# Substitutions in a minibinder against a Kentron PIN-domain protein

The target is a predicted nucleic acid-binding protein containing a PIN domain, from unclassified Candidatus Kentron.

Target sequence: MDIVIDASAILTVIVDEPERNRVIEITTGHSLVGPGSLPWEIGNAFSSMLKRHRLSLKDAQQGLSIFQSVPIRYLAVDLENAVSIAHANNLYAYDAYFLDCASRHAVPLLTLDRPLRRATERIGVHVLEI

Starting binder: MTDAEVEELERFLRRAKKVKTEEEAKELLDEFKEFLKNTDLPEETKKLMFSFFELAVYQHLAKNKKKQ

Computed backbone of the complex, before any changes:
């Protein structure tokens, strides 16, 4: 089946070994999808790590190269609907793109962000247990 | 990473795209872990690179099984 994966789930693969294994377990055998904004959030996370001197630019570029090798399909979202979801659920639009993506394509969401989990449940989209 | 290590990483990425069995995936992951161990990268960077590579390997395995 397809699973919408957000940046929190991907980035937690990096930093927290218990949730990392659970994310790998949940995603194994399934196809990862997301809005086209997902890579931009990953890029922002790497930029943040560079600003905090957590890794070199060359190593960040290699980490991004590995991320880009993960076969993720990017699905269309509806900007007007995403803004409506964000307004109704007190989210920023960049979180709502994941909800619109999951809702529009009838795909469950995998996220470690608790506010996003709650909003997903409120709109009746399936959120994967982690 | 050295230029030689970057070239070796690129070879690992090409191998990941072609993995067809769980045995191949596990062997590739073990080899990648040993490759990282032999670098002087910070431990946090090694964890990041391994985690993304593991995700990539299993996603390619799933994709390649469906193409059979």
């Amino acid at each position: 089946m397809d699973i919408v994966i957000d940046a929190s789930a991907i980035l937690t693969v990096i930093v927290d070994e218990p949730e990392r294994n659970r994310v790998i377990e949940i995603t194994t055998g399934h196809s990862l999808v997301g809005p086209g904004s997902l890579p931009w959030e990953i890029g922002n996370a790497f930029s943040s790590m560079l600003k905090r001197h957590r890794l070199s630019l060359k190593d960040a570029q290699q980490g991004l190269s590995i991320f880009q090798s993960v076969p993720i399909r990017y699905l269309a979202v509806d900007l007007e609907n995403a803004v409506s979801i964000a307004h109704a659920n007190n989210l920023y639009a960049y979180d709502a793109y994941f909800l619109d993506c999951a809702s529009r394509h009838a795909v469950p969401l995998l996220t470690l962000d608790r506010p996003l989990r709650r909003a997903t449940e409120r709109i009746g989209v399936h959120v994967l247990e982690i | 990473m050295t230029d030689a290590e970057v070239e070796e990483l690129e070879r690992f990425l090409r191998r990941a795209k072609k993995v067809k069995t769980e045995e191949e995936a596990k062997e590739l992951l073990d080899e990648f872990k040993e490759f990282l161990k032999n670098t002087d990268l910070p431990e946090e960077t090694k964890k990041l690179m391994f985690s993304f590579f593991e995700l990539a390997v299993y996603q390619h395995l799933a994709k390649n099984k469906k193409k059979q």

Every structure and every change in binding described here comes from computation, not measurement.

## 1. What do L9E and M49I do together?

The variant greatly underperforms the starting design in silico. Binder positions 9 (helix 1) and 49 (helix 3) keep touching target I66, but both lose Q62, and 49 also loses D59. A charge beside nonpolar I66 may be costly, as may the shorter reach of isoleucine; their effects are not separated.

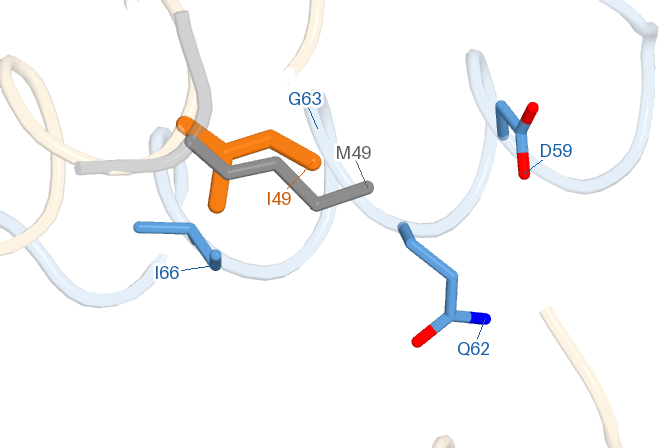
M49I, with the old side chain gray, the new one orange, and target D59, Q62 and I66 blue. The close-ups each come from a single predicted structure, whose polar contacts are dashed; the description keeps to bonds found in a majority of the models.

## 2. How does L55V fare in helix 3?

Predicted binding is reduced. The leucine lies against target I24, L32 and V70, whereas valine misses L32. One carbon shorter, it probably fills this hydrophobic patch less well.

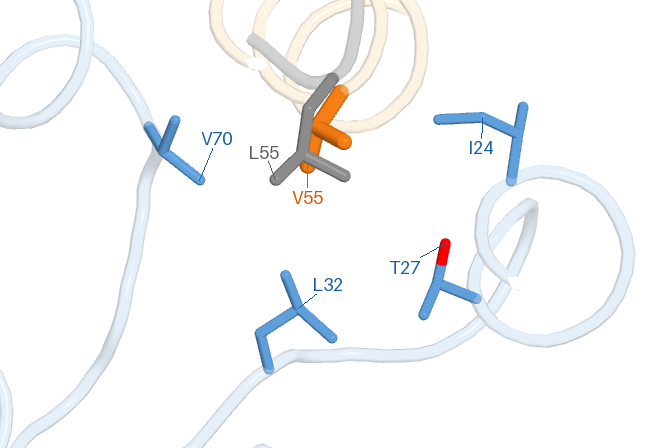
L55V beside target I24, L32 and V70.

## 3. What follows from L48Q in helix 3?

A large predicted loss follows. Leucine nestles among target I14, F46 and M49, and glutamine retains only I14. Its polar amide seems a poor match for these nonpolar neighbors.

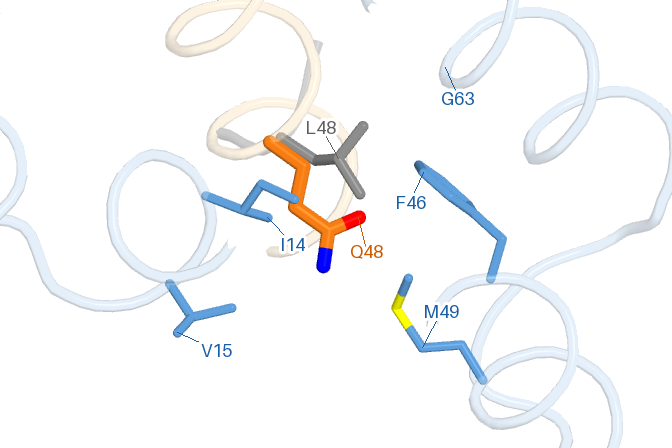
L48Q among target I14, F46 and M49.

## 4. What is the effect of S51R in helix 3?

The predicted effect is strongly negative. The serine hydrogen-bonds to target R20, while arginine puts a second positive charge beside it, and binder E54 loses its salt bridge to R20. Repulsion is a likely cause.

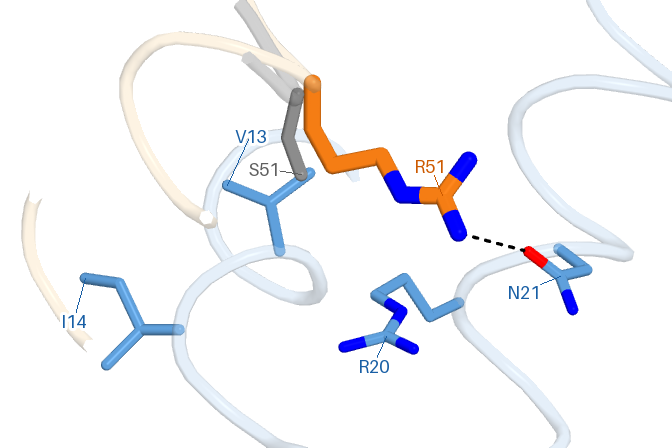
S51R near target V13 and R20.

## 5. What happens when F50W accompanies L55I?

This helix 3 pair is computed to be unfavorable. Tryptophan touches target R20 as phenylalanine does, but isoleucine keeps only target I24, giving up L32 and V70. The thinner hydrophobic contact may matter, though the tryptophan could also contribute.

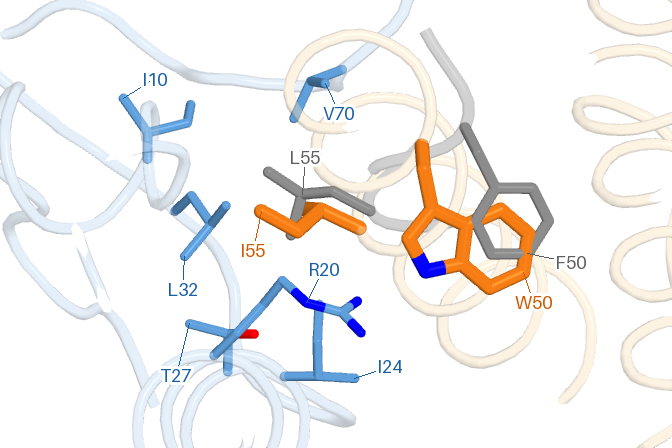
L55I and F50W with target R20, I24, L32 and V70.

## 6. How does S51H compare with the running best?

It outperforms the starting design in silico and becomes the running best. Serine touches target V13 and bonds to R20; histidine hydrogen-bonds to the backbone of target A9 and I10 and rests against I10, T12, R20, V23 and I24. Its ring plausibly fills more space while offering polar atoms without arginine's full charge.

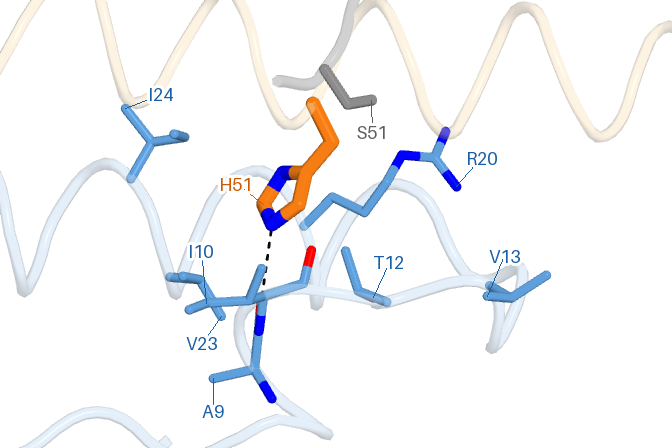
S51H among target A9, I10, R20 and I24.

## 7. What comes of pairing F52I with A56N?

Predicted binding is about unchanged, so neither helix 3 substitution is kept. Isoleucine trades target I10, L11 and F46 for I14. Asparagine retains alanine's contact with target V70 and adds hydrogen bonds to S69 and the I66 backbone. Gains and losses may cancel.

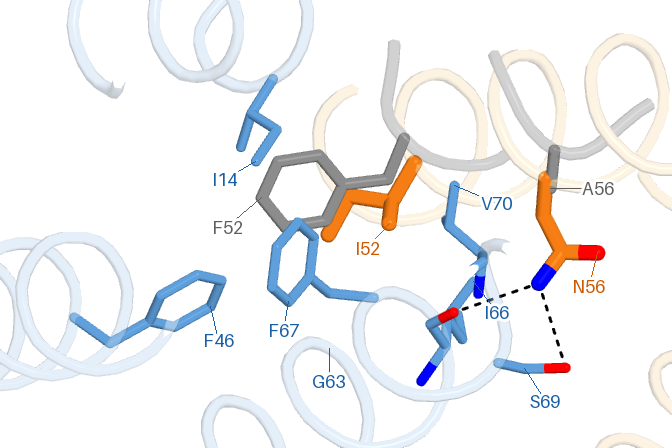
F52I and A56N with target I14, I66, S69 and V70.

## 8. And L41I together with A56E?

The predicted loss is large. In the running best, binder L41 touches target D59 from a loop, and binder A56 meets target V70. The variant cannot be placed reliably, so its contacts offer no explanation, although a carboxylate beside valine could be costly.

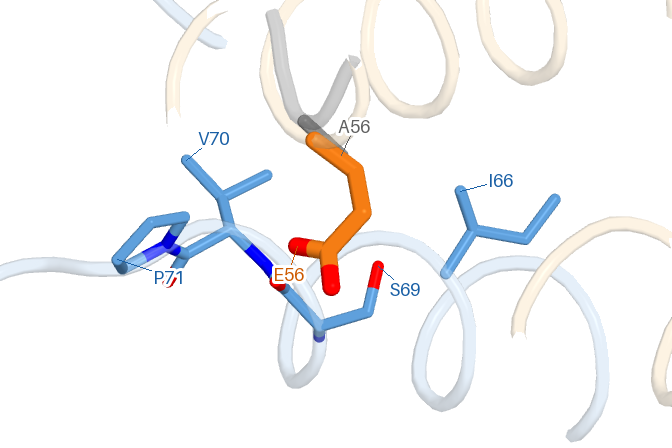
A56E, overlaid on the earlier design's pose, near target I66, S69 and V70.

## 9. What does E54F change in helix 3?

Predicted binding stays about the same, and the glutamate remains. Both side chains touch target I24, and the glutamate already lacks its original salt bridge. Binder Y58 loses its own contact with I24, perhaps offsetting any benefit from the ring.

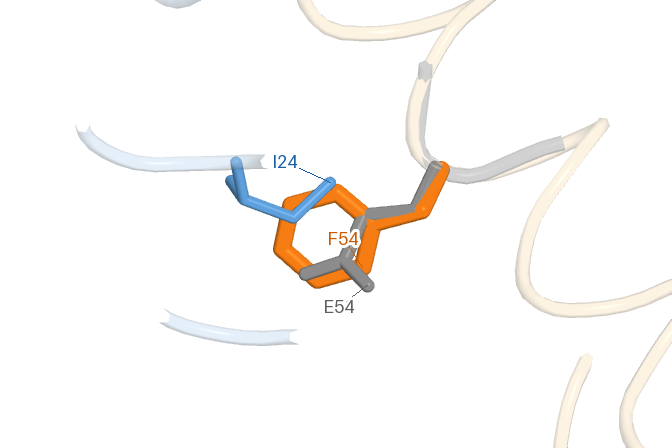
E54F next to target I24.

## 10. How does the binder respond to M49L?

It underperforms by a wide margin in silico. Leucine keeps target Q62 and I66 but loses G63, and neighboring contacts shift. Methionine's long, flexible chain may fit against the glycine in a way branched chains cannot, which would also be consistent with variant 1.

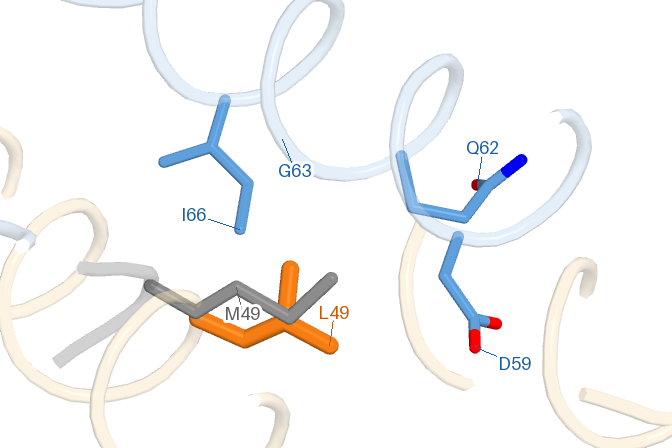
M49L beside target Q62, G63 and I66.

## 11. What do H60N and A62H do late in helix 3?

They bring a predicted gain, and both are carried forward. Asparagine preserves the hydrogen bond to the target S69 backbone and the contact with P71. Where alanine touches only target G29, histidine also reaches H30 and hydrogen-bonds to S31. That added reach is a plausible explanation, but neither substitution is tested alone.

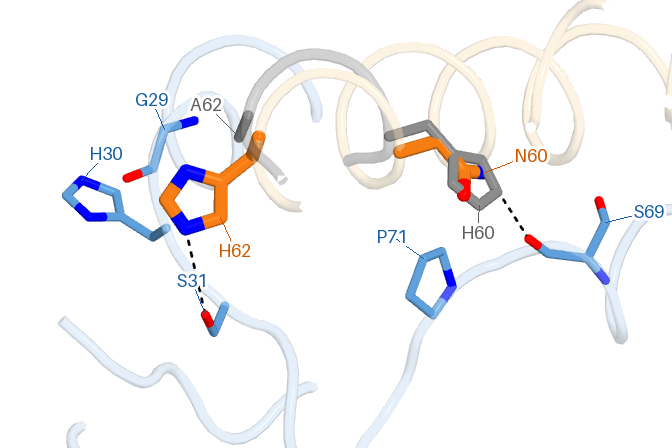
H60N and A62H with target G29, H30, S31, S69 and P71.

## 12. What is the result of V6L in helix 1?

The predicted effect is negative. Leucine adds target K58 to valine's contact with Q62, but binder M1 loses its backbone hydrogen bond to target D59. The extra bulk may nudge the binder's N-terminus out of place.

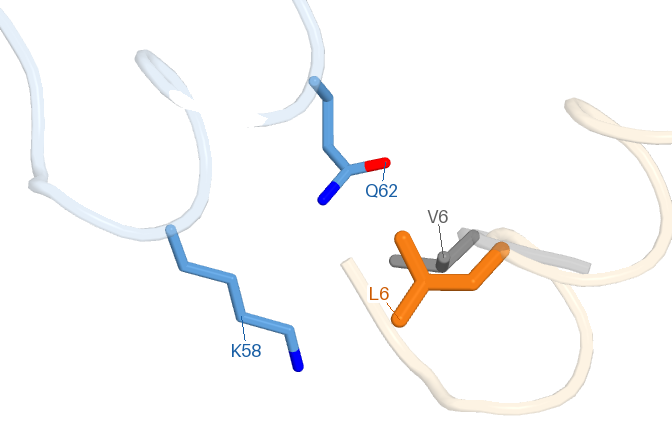
V6L near target K58 and Q62.

## 13. How does L9Y turn out?

It is computed to be highly unfavorable. Leucine sits against target I66, while the tyrosine variant yields no dependable model of the complex. The ring may be too large or its hydroxyl too polar, but there are no contacts to confirm either idea.

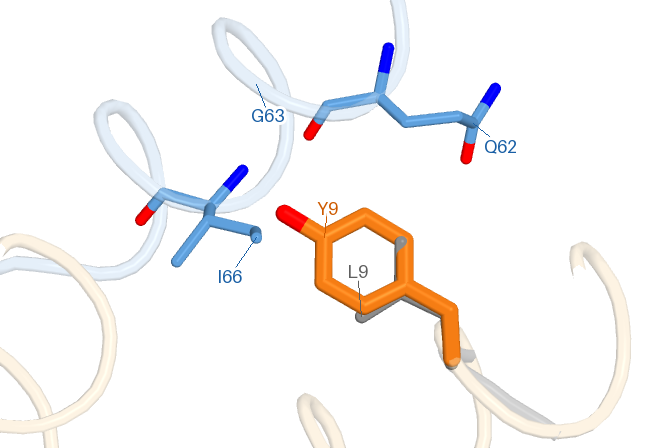
L9Y, superimposed on the earlier design's pose, with target Q62, G63 and I66.

## 14. What happens with L48N?

Predicted binding is reduced. Leucine here contacts target L11, V13, F46 and M49. Asparagine instead touches target I14 and V15 and hydrogen-bonds to R20 and the backbone of I14 and D16. These bonds apparently fail to repay the lost hydrophobic burial.

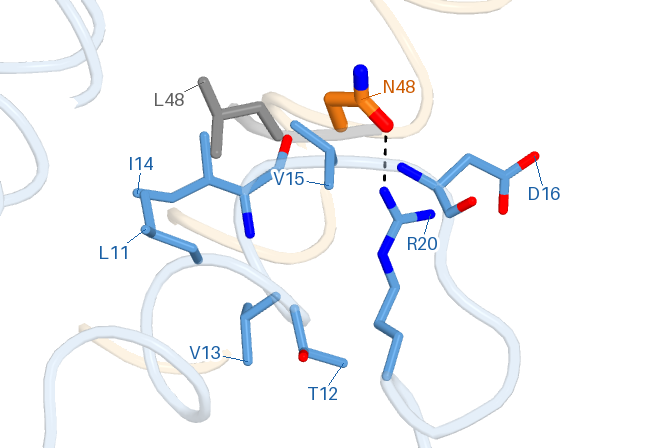
L48N among target I14, V15, D16 and R20.

## 15. Where do L13I and F52L take the design?

The variant outperforms the running best in silico and replaces it. In helix 1, isoleucine keeps target S65 and I66. At binder position 52, leucine holds target G63, I66 and F67 and exchanges I10, L11 and F46 for I14. Binder K17 now reaches target S69, and binder T45 meets target L55 and D59. The helices may settle more comfortably, though neither substitution can be credited alone.

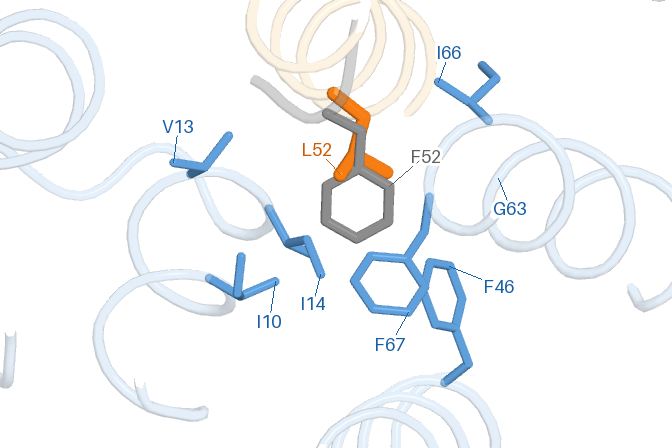
F52L with target I14, F46, I66 and F67.

## 16. What about L48M with F50Y?

The predicted effect is roughly neutral, and the pair is not kept. Methionine retains target I14 and F46 and swaps target M49 for L55, so a flexible nonpolar chain seems acceptable. Neither aromatic residue at binder position 50 makes lasting contact with the target.

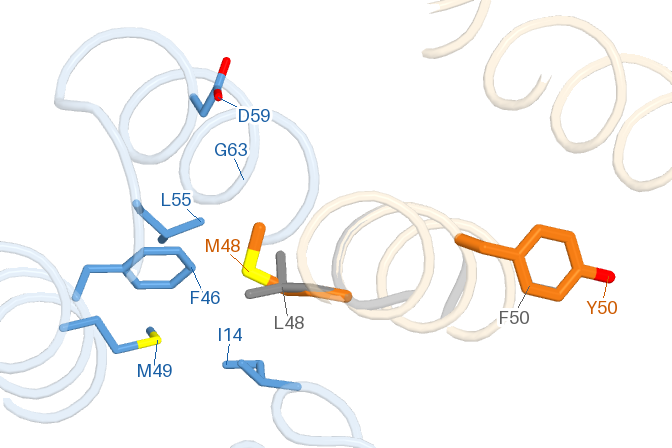
L48M and F50Y with target I14, F46, M49 and L55.

## 17. How do E54I and L55I behave together?

Predicted binding is essentially unchanged, and the running best stands. Binder position 54 still touches target I24, and position 55 adds I24 to its contact with target V70. L55I also appears in the unfavorable variant 5, so its effect may depend on the surrounding sequence, or F50W may account for that loss.

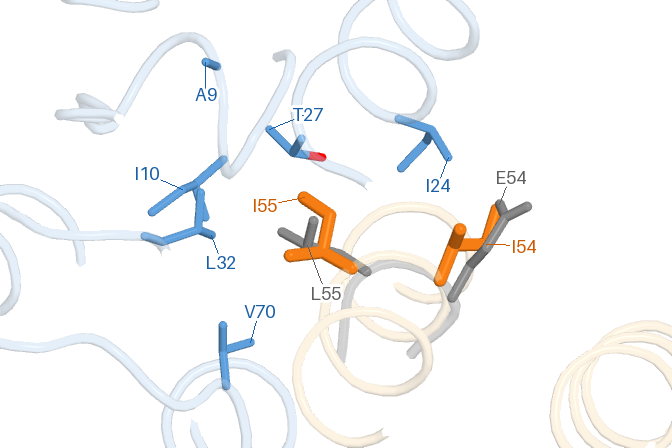
L55I and E54I beside target I24, L32 and V70.

## 18. What results from L48I with N60F?

The pair gives a predicted loss. Isoleucine trades target M49 for L55, much as methionine does in variant 16. Phenylalanine stays against target S69 and P71, but its side chain cannot hydrogen-bond to the S69 backbone. The missing bond is a reasonable suspect, although isoleucine's branching could matter too.

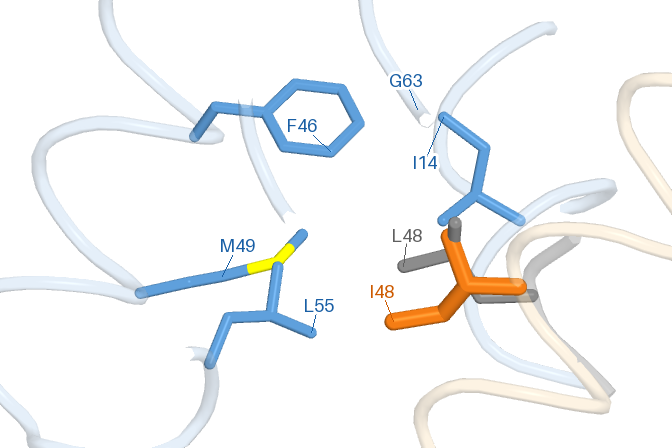
L48I among target I14, F46, M49 and L55.

## Which design comes out best?

Variant 15 does, carrying L13I, S51H, F52L, H60N and A62H. It far outperforms the starting design in silico, and its interface is modelled with confidence.

Final binder: MTDAEVEELERFIRRAKKVKTEEEAKELLDEFKEFLKNTDLPEETKKLMFHLFELAVYQNLHKNKKKQ

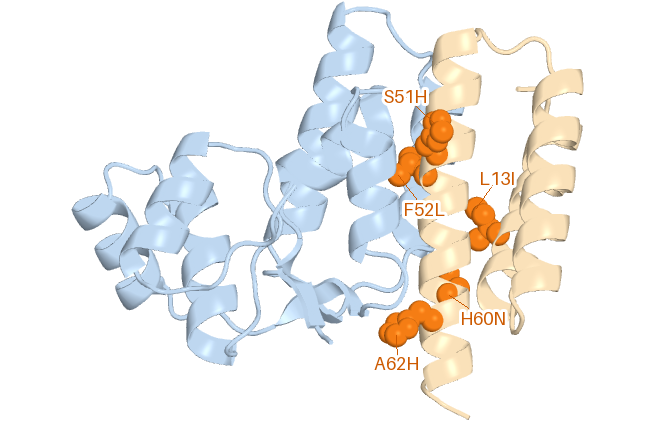
The final complex, with the target pale blue, the binder pale orange, and side chains that differ from the start as orange spheres.

## What does this target want from a binder?

The predictions favor a nonpolar face on helix 3, supported by helix 1. Binder L48 covers target I14, F46 and M49, and methionine appears tolerated in its place. Binder L9, I13, M49 and L52 gather around target I66, with methionine preferred at 49, while binder L55 and A56 cover target V70.

Around this core, the predictions favor hydrogen-bonding side chains. In the final model, binder H51 bonds to target R20, binder Q59 and N60 to the backbone of target T27, H30 and S69, and binder H62 to target S31. Of the retained substitutions, only S51H shows its predicted benefit in isolation. Position 54 accepts either glutamate or a nonpolar residue.

On the binder, the predictions disfavor amides at 48, arginine at 51, leucine at 6 or 49, tyrosine at 9 and valine at 55. Glutamate at 9 or 56 and phenylalanine at 60 also look risky, though each is seen only alongside another substitution.